Engineer: The site on this Tsi6 domain-containing protein from Gammaproteobacteria mixes hydrophobic helical surface with glutamates and a few basic side chains. How does an antibody cover the greasy parts while accommodating the charges beside them?

The target sequence is: MDAKIAVELVCASLLGEHSIPVKIRTRDRVTEEEVNELFLAIDFLIRHYREQDAVPKNLALAFVDIYAGFSVAEGFYSEDEIKRYEAIGITLQEKAYDLFEGV

The starting antibody Fv is: VH: QVQLVQSGAEVKKPGASVKVSCKASGYDFTVASYNWMRQAPGQGLEWMGWIYPLANSTKYADKFQGRVTFTLDTSISTAYMELSRLRSDDTAVYYCARFPFFEMKFTYWGQGTLVTVSS VL: DVVMTQSPLSLPVTLGQPASISCRSSQSLLDEDGNNQLHWYLQKPGQSPQLLIYKGSNRASGVPDRFSGSGSGTDFTLKISRVEAEDVGVYYCMQNLSFDLTFGQGTKLEIK

This is the structural model for those sequences.
Amino acid sequence: MDAKIAVELVCASLLGEHSIPVKIRTRDRVTEEEVNELFLAIDFLIRHYREQDAVPKNLALAFVDIYAGFSVAEGFYSEDEIKRYEAIGITLQEKAYDLFEGV
Amino acid sequence: QVQLVQSGAEVKKPGASVKVSCKASGYDFTVASYNWMRQAPGQGLEWMGWIYPLANSTKYADKFQGRVTFTLDTSISTAYMELSRLRSDDTAVYYCARFPFFEMKFTYWGQGTLVTVSS
Amino acid sequence: DVVMTQSPLSLPVTLGQPASISCRSSQSLLDEDGNNQLHWYLQKPGQSPQLLIYKGSNRASGVPDRFSGSGSGTDFTLKISRVEAEDVGVYYCMQNLSFDLTFGQGTKLEIK
């Protein structure tokens, strides 16, 4: 399994011009498929890096602004949409702890 | 629902090039890889490689390395495959298919494009 | 390179009877997550391939429960408990363990 592709997927999903945080800000659709692919890529990287002391810096950078990227103001979205985006952000933070945690 | 529509059939002479388009609709173009396969008459499926729009990265099967090029136009959600220095044994139906890297249940195929290479 | 070998290559079956198709890979298809990266496609006459089974045993959306996949590592089986006329076509196994795809040769299922 080539971890480089999973790192590219995570970084582009969280930091690129087509990233989920950008879609949230611009009211573009964030699909179940996109979120699932992101979560599965991170889960793969958690296992891939489990016995290593370091991760690529670009991977680490992708997780720096999760809270800001997934928190939305009241009135910008429906209550259900706000809950959905906040739940995604919480899940990403939990996975970030797993990814960066020492053994 | 996701739909992939490919360009029409082509007739080419040996030594020419062909460029097949694959237009995606019904979802975000960038979140999966676009794989190219071909199928010669009466034969099985052969993988040619993939392009990944989100990361703008490519992989070519060894057999086609140096003859095939994948490109994108994200503004119209379209992937392209160009095969050069065509030979008669390149006659095949060429398919594009959308493959997520992890969630295989979201795989979709185009309708296929017949490319005929004859002198 | 992963080599995928299907058997049989031709499978004439009587309507209503079971059918079984074997796929063997030259390498284990079990990934780091414990998932088998082996998938089954059906190409009906005149159509593009359609996903039937993914990750060894999971049915794709809309696939009848008479189709089942089993096996692990290097040996995989697709079973049809009761063949119907709409099941005619060519069945392919495919692996994507390293994201490089490899297909088996195909098994042509026909009604005899």

Analyst: Every structure and change in binding here is a computational prediction, with no laboratory measurement behind it. Numbering runs sequentially along each chain, and antibody residues carry a VH or VL label. At the start, VH CDR3 lies against target Leu9, Glu37 and Leu40, while salt bridges reach target Lys23, Glu33 and Arg47.

Engineer: What does VH D28Q/L54A with VL E32Y do?

Analyst: It ranks about the same as the start. In CDR1, VH Gln28 trades a salt bridge to target Lys23 and an unfavorable approach to Glu34 for hydrogen bonds to both. VH Ala54 gives up most packing at target Ala12 and His18, while VL Tyr32 settles against Arg47. Gains and losses may cancel.

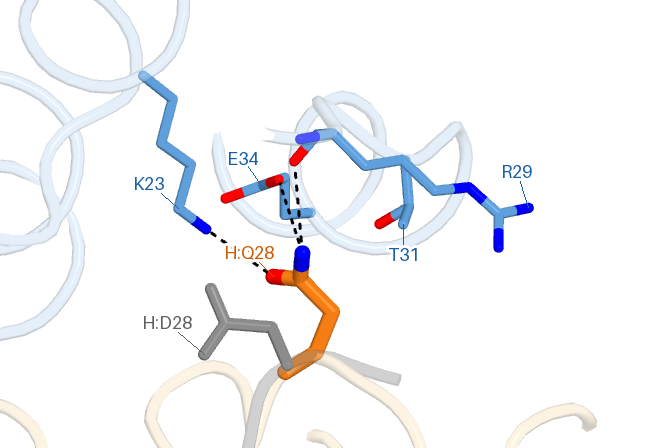
VH D28Q is shown with the old side chain gray, the new one orange, and target Lys23, Thr31 and Glu34 blue. Dashes in these pictures mark polar contacts in a single prediction; the text follows the consensus of the predictions, so the two can differ.

Engineer: And VL D33E alone, in CDR1?

Analyst: Computed binding is essentially unchanged. Glutamate keeps the salt bridge to target Arg47 and adds packing against it, so either acid seems to serve. The start remains the parent sequence, the best design so far.

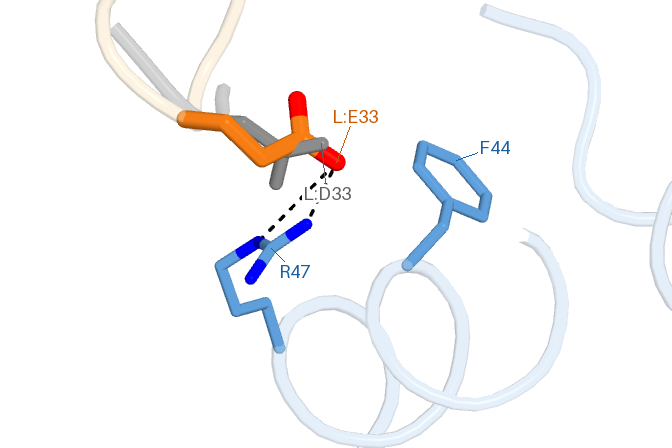
VL D33E appears beside target Phe44 and Arg47.

Engineer: How does VH A55V/F102M/F106L fare?

Analyst: It ranks level with the parent sequence. VH Val55 reaches target Glu8 and Leu9. In CDR3, VH Met102 keeps the phenylalanine's contacts and adds target Met1, while VH Leu106 loses the contact with Glu33. Their separate effects are unresolved.

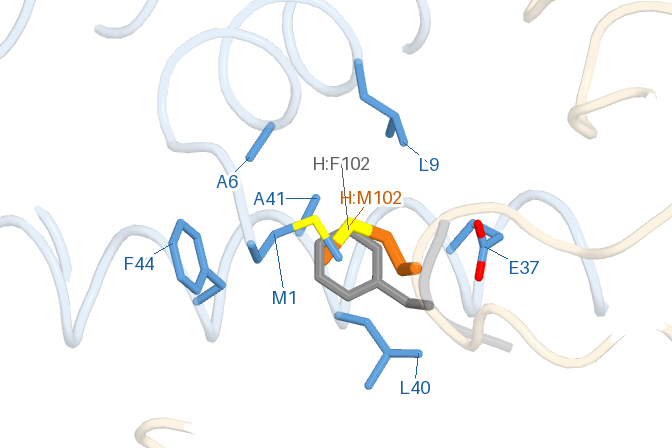
VH F102M is drawn with target Met1, Leu9, Glu37, Leu40 and Ala41.

Engineer: What about VL D31L/D33N/F99Y?

Analyst: It is predicted to bind about as well, but in a different pose. VL Tyr99 lies among target Tyr67, Phe70 and Ile90, whereas the phenylalanine covers Met1 and Ile5. VL Leu31 meets target Ala87 and Ile90, and VL Asn33 hydrogen-bonds to Glu94 in place of the Arg47 bridge. The variant is not kept.

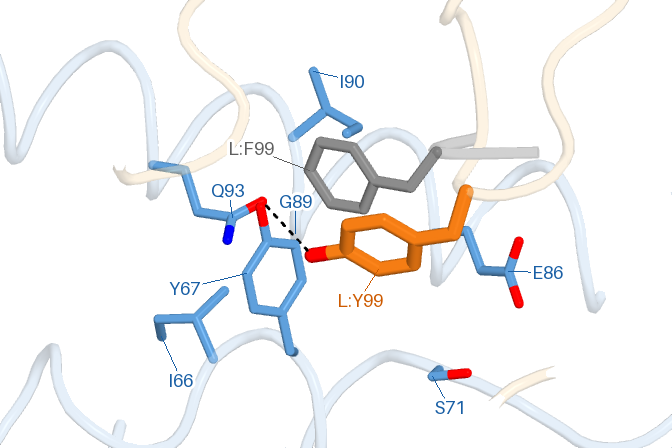
VL F99Y is shown near target Tyr67, Ile90 and Gln93, with the old binder laid onto the new pose.

Engineer: What happens with VH A55I, in CDR2?

Analyst: Computed binding goes up, and this variant becomes the parent sequence. Alanine only grazes target Glu8, while isoleucine rests against both Glu8 and Leu9, probably burying more nonpolar surface. Valine reaches the same pair without a gain, but it is smaller and comes with other edits.

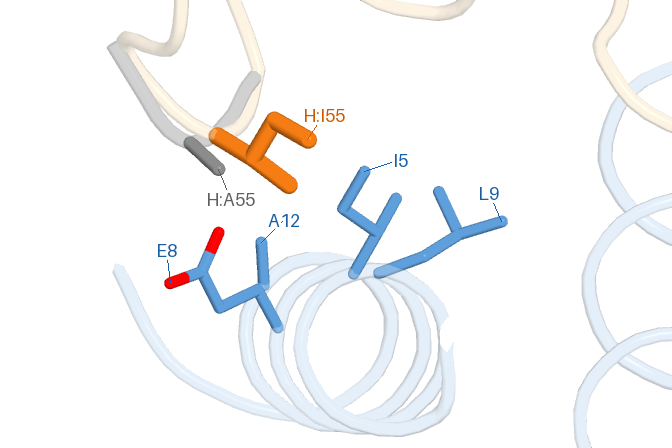
VH A55I is shown with target Ile5, Glu8, Leu9 and Ala12.

Engineer: How does VH F101I/F102M/E103R, all in CDR3, compare?

Analyst: It is predicted to bind more weakly. VH Arg103 gains salt bridges to target Glu33 and Glu37, and VH Met102 preserves the old contacts. However, VH Ile101 shifts from target Ile5 to Met1, VH Trp50 also leaves Ile5, and VH Pro100 loses Glu33 and Glu37. The new charge pairs may not repay the lost packing.

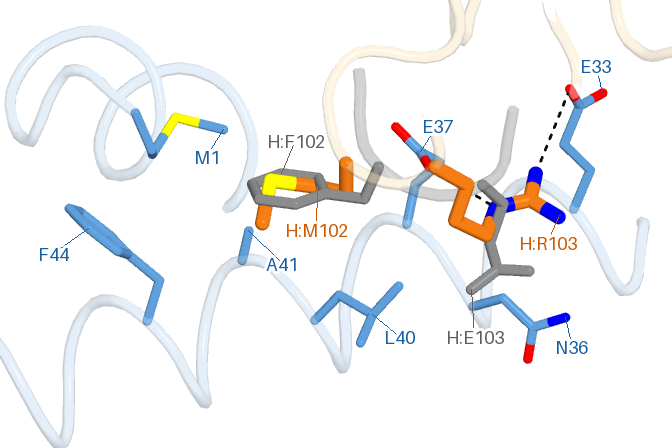
VH F102M/E103R appears with target Met1, Glu33, Glu37 and Leu40.

Engineer: What does VL D33E do on this parent sequence?

Analyst: The ranking hardly moves. Glutamate still lies against target Arg47 but lacks the aspartate's salt bridge, which suggests that this bridge contributes little here.

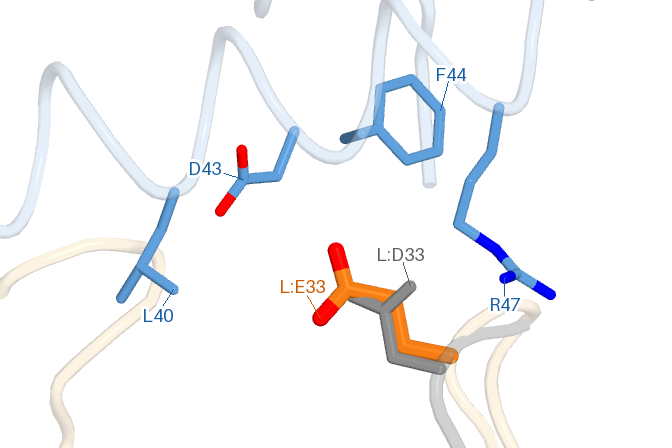
VL D33E is drawn near target Asp43, Phe44 and Arg47.

Engineer: And VH V31E/L54F/E103R?

Analyst: That variant ranks far worse. VH Glu31 pairs with target Lys23 but puts a negative charge beside Glu34, where valine offers neutral packing. VH Phe54 spreads from target Ala12 to Ser13 and His18. VH Arg103 again bridges target Glu33 and Glu37, but loses the backbone hydrogen bond to Glu37, and VH Pro100 and VH Phe106 leave Glu33. Repulsion and a disturbed CDR3 could both contribute.

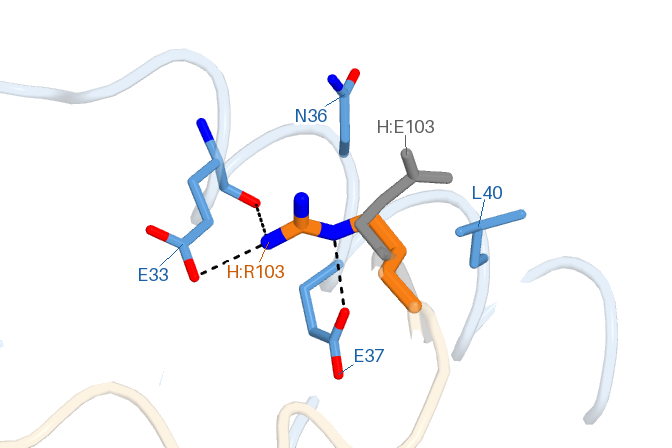
VH E103R is shown with target Glu33, Asn36, Glu37 and Leu40.

Engineer: What comes of VH I55V with VL S98R/F99E?

Analyst: Computed binding goes down. VH Val55 still touches target Glu8 and Leu9, and VL Arg98 finds no lasting partner. In CDR3, VL Glu99 abandons the ring's packing against target Met1 and Ile5 and sits near the like charge of Asp2. That is the likeliest cause, though it is not isolated.

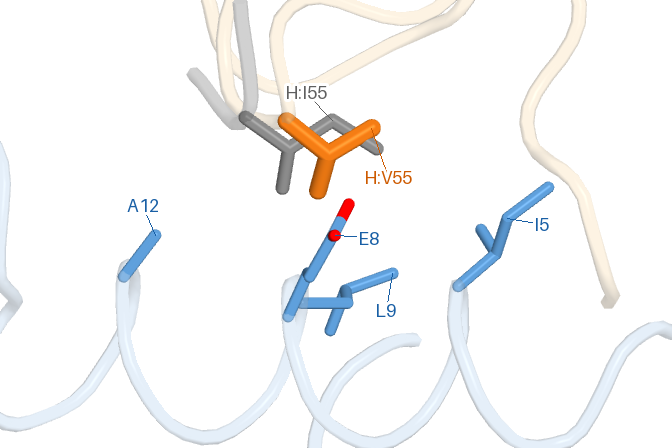
VH I55V appears beside target Ile5, Glu8 and Leu9.

Engineer: How about VH L54I/F101R with VL L97F?

Analyst: It is predicted to bind worse. VH Ile54 and VL Phe97 leave their contacts much as before. VH Arg101 keeps the backbone hydrogen bond to target Glu37 but loses Ile5, while VH Trp50 and VH Tyr52 come away from Ile5 and Leu9. A charged side chain plausibly suits this hydrophobic patch poorly.

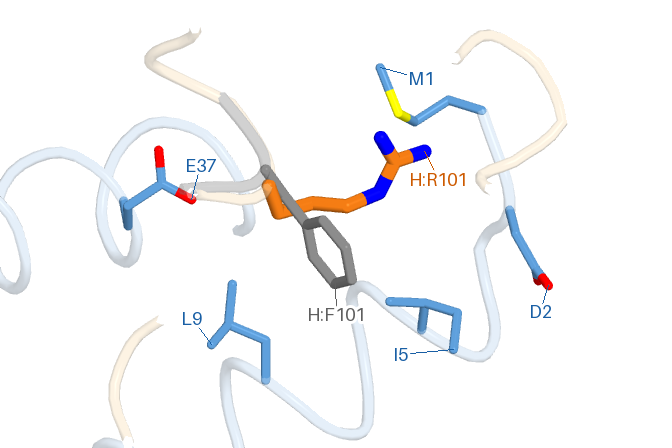
VH F101R is drawn with target Met1, Ile5, Leu9 and Glu37.

Engineer: What does VH T30S do in CDR1?

Analyst: Computed binding holds steady. Neither threonine nor serine makes a persistent target contact in this background, so removing a methyl group has little to disturb.

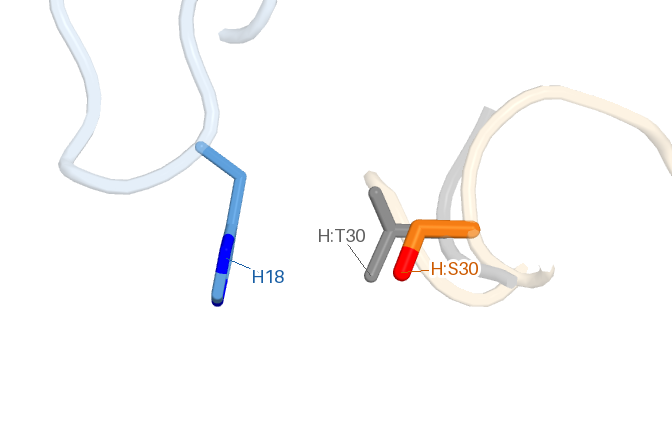
VH T30S is shown near target His18.

Engineer: And VH L54M, in CDR2?

Analyst: It ranks alongside the parent sequence. Methionine, similarly sized and nonpolar, covers target Ala12 as leucine does. VH Phe101 picks up target Leu9 without evident benefit.

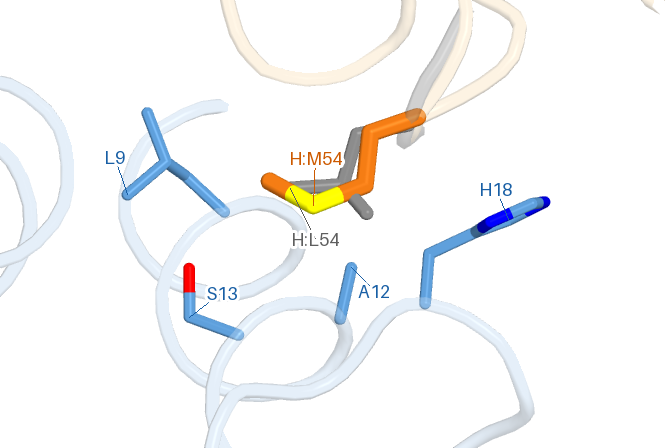
VH L54M appears with target Leu9, Ala12, Ser13 and His18.

Engineer: What follows from VH A32G, in CDR1?

Analyst: Predicted binding stays about the same. Both residues only brush the target. VH Tyr52 gains a hydrogen bond to target Glu37 as VH Glu103 loses one and VH Pro100 moves off Glu37, perhaps an even exchange. The parent sequence still carries only VH A55I.

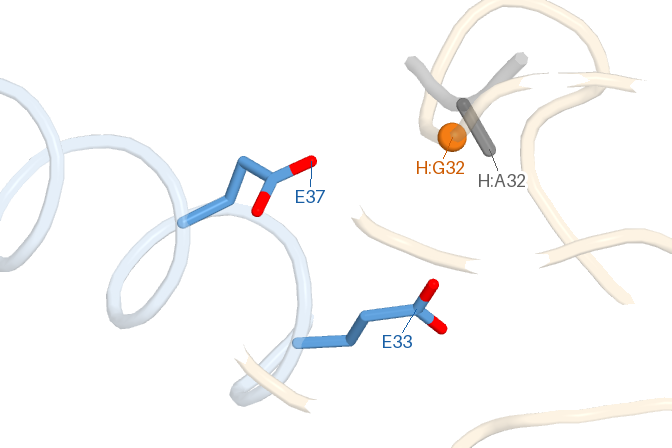
VH A32G is drawn beside target Glu33 and Glu37.

Engineer: How does VH T30L/F101I/F106L fare?

Analyst: It is predicted to bind more tightly and becomes the parent sequence. VH Leu30 reaches target His18, which threonine does not hold. VH Ile101 exchanges target Ile5 for Met1 and keeps its backbone bond to Glu37, while VH Leu106 stays on Glu33. Elsewhere, VH Val31 gains target Glu37 and VL Glu32 gains Phe44 and His48, although VH Tyr52 and VH Pro100 lose some packing. The added hydrophobic reach toward His18 is a plausible explanation, but no variant separates these edits.

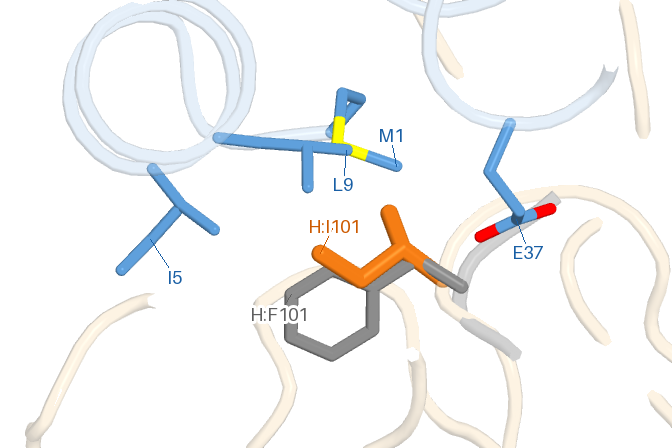
VH F101I is shown with target Met1, Ile5, Leu9 and Glu37.

Engineer: What about VH L54K/E103R with VL D33E?

Analyst: It ranks worse. VH Lys54 forms a salt bridge to target Glu34 but also approaches the positive Lys23, where leucine simply covers Ala12 and His18. VH Arg103 loses the backbone bond to target Glu37, and VH Leu106 leaves Glu33. VL Glu33 retains the bridge to target Arg47, so the VH edits seem more likely responsible.

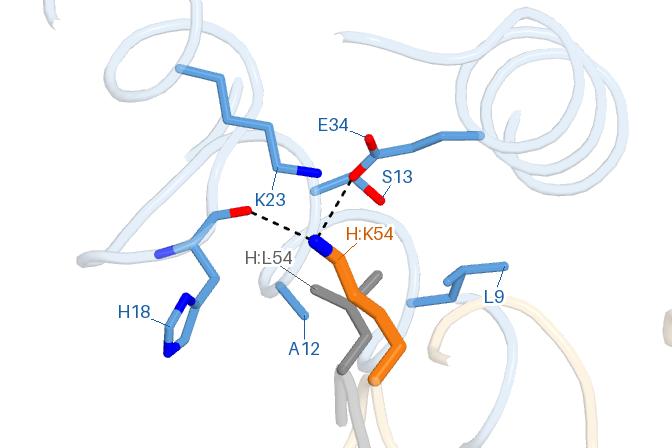
VH L54K appears with target Ala12, His18, Lys23 and Glu34.

Engineer: And VH A32Y/M104P with VL D33E?

Analyst: Computed binding falls. VH Tyr32 adds packing against target Glu33 and Glu37, while VH Tyr27 loses target Glu33. VL Glu33 keeps its bridge, and neither residue at VH position 104 steadily touches the target. The contacts do not clearly explain the drop, though proline might strain CDR3.

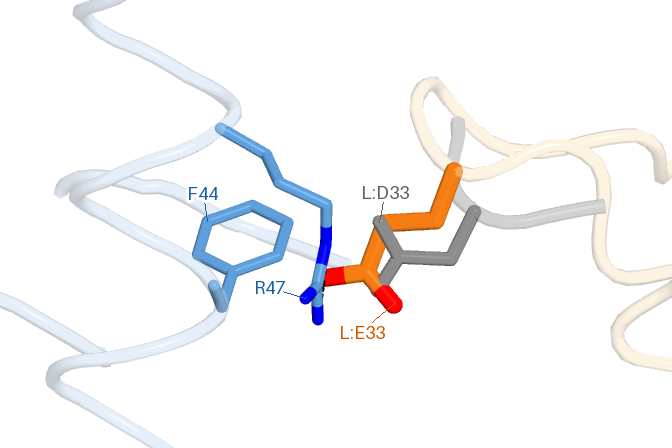
VL D33E is drawn with target Phe44 and Arg47.

Engineer: Which design comes out best overall?

Analyst: The one carrying VH T30L/A55I/F101I/F106L. It ranks far better than the start, with moderate confidence in its predicted interface.

Its sequence is: VH: QVQLVQSGAEVKKPGASVKVSCKASGYDFLVASYNWMRQAPGQGLEWMGWIYPLINSTKYADKFQGRVTFTLDTSISTAYMELSRLRSDDTAVYYCARFPIFEMKLTYWGQGTLVTVSS VL: DVVMTQSPLSLPVTLGQPASISCRSSQSLLDEDGNNQLHWYLQKPGQSPQLLIYKGSNRASGVPDRFSGSGSGTDFTLKISRVEAEDVGVYYCMQNLSFDLTFGQGTKLEIK

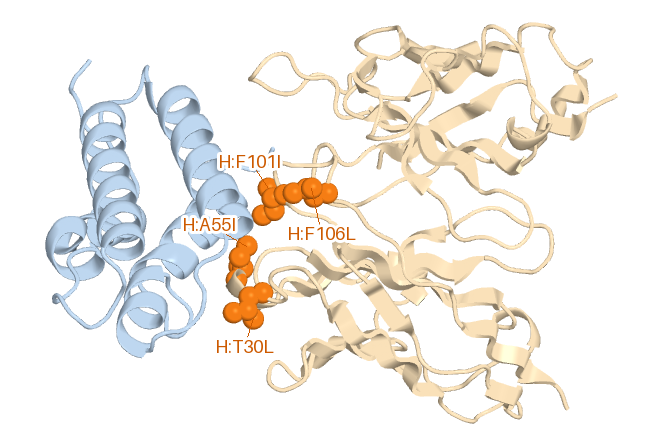
The final complex shows the target in pale blue, the binder in pale orange, and the side chains of VH T30L/A55I/F101I/F106L as orange spheres.

Engineer: So what does this target want from a binder?

Analyst: The predictions favor nonpolar side chains long enough to reach its surface. The clearest case is VH Ile55 against target Glu8 and Leu9. VH Leu30, VH Ile101 and VH Leu106 are favored as a group, and VH position 54 accepts leucine or methionine over target Ala12.

At the center, the models favor a bulky hydrophobe, VH Phe102, against target Met1, Leu40, Ala41 and Phe44, with the backbone of VH positions 101 to 103 hydrogen-bonding to Glu37. VL Phe99 covers target Met1 and Ile5. Around these, VH Asp28, VH Arg98 and VL Asp33 pair with target Lys23, Glu33 and Arg47, though the two aspartate bridges appear dispensable.

The predictions argue against adding charge just to make salt bridges. Every variant with a new charge at VH position 31, 54 or 101, at VL positions 98 and 99, or with VH Arg103 ranks worse, although each carries other edits too. They favor extending hydrophobic contact while preserving the backbone's hold on target Glu37.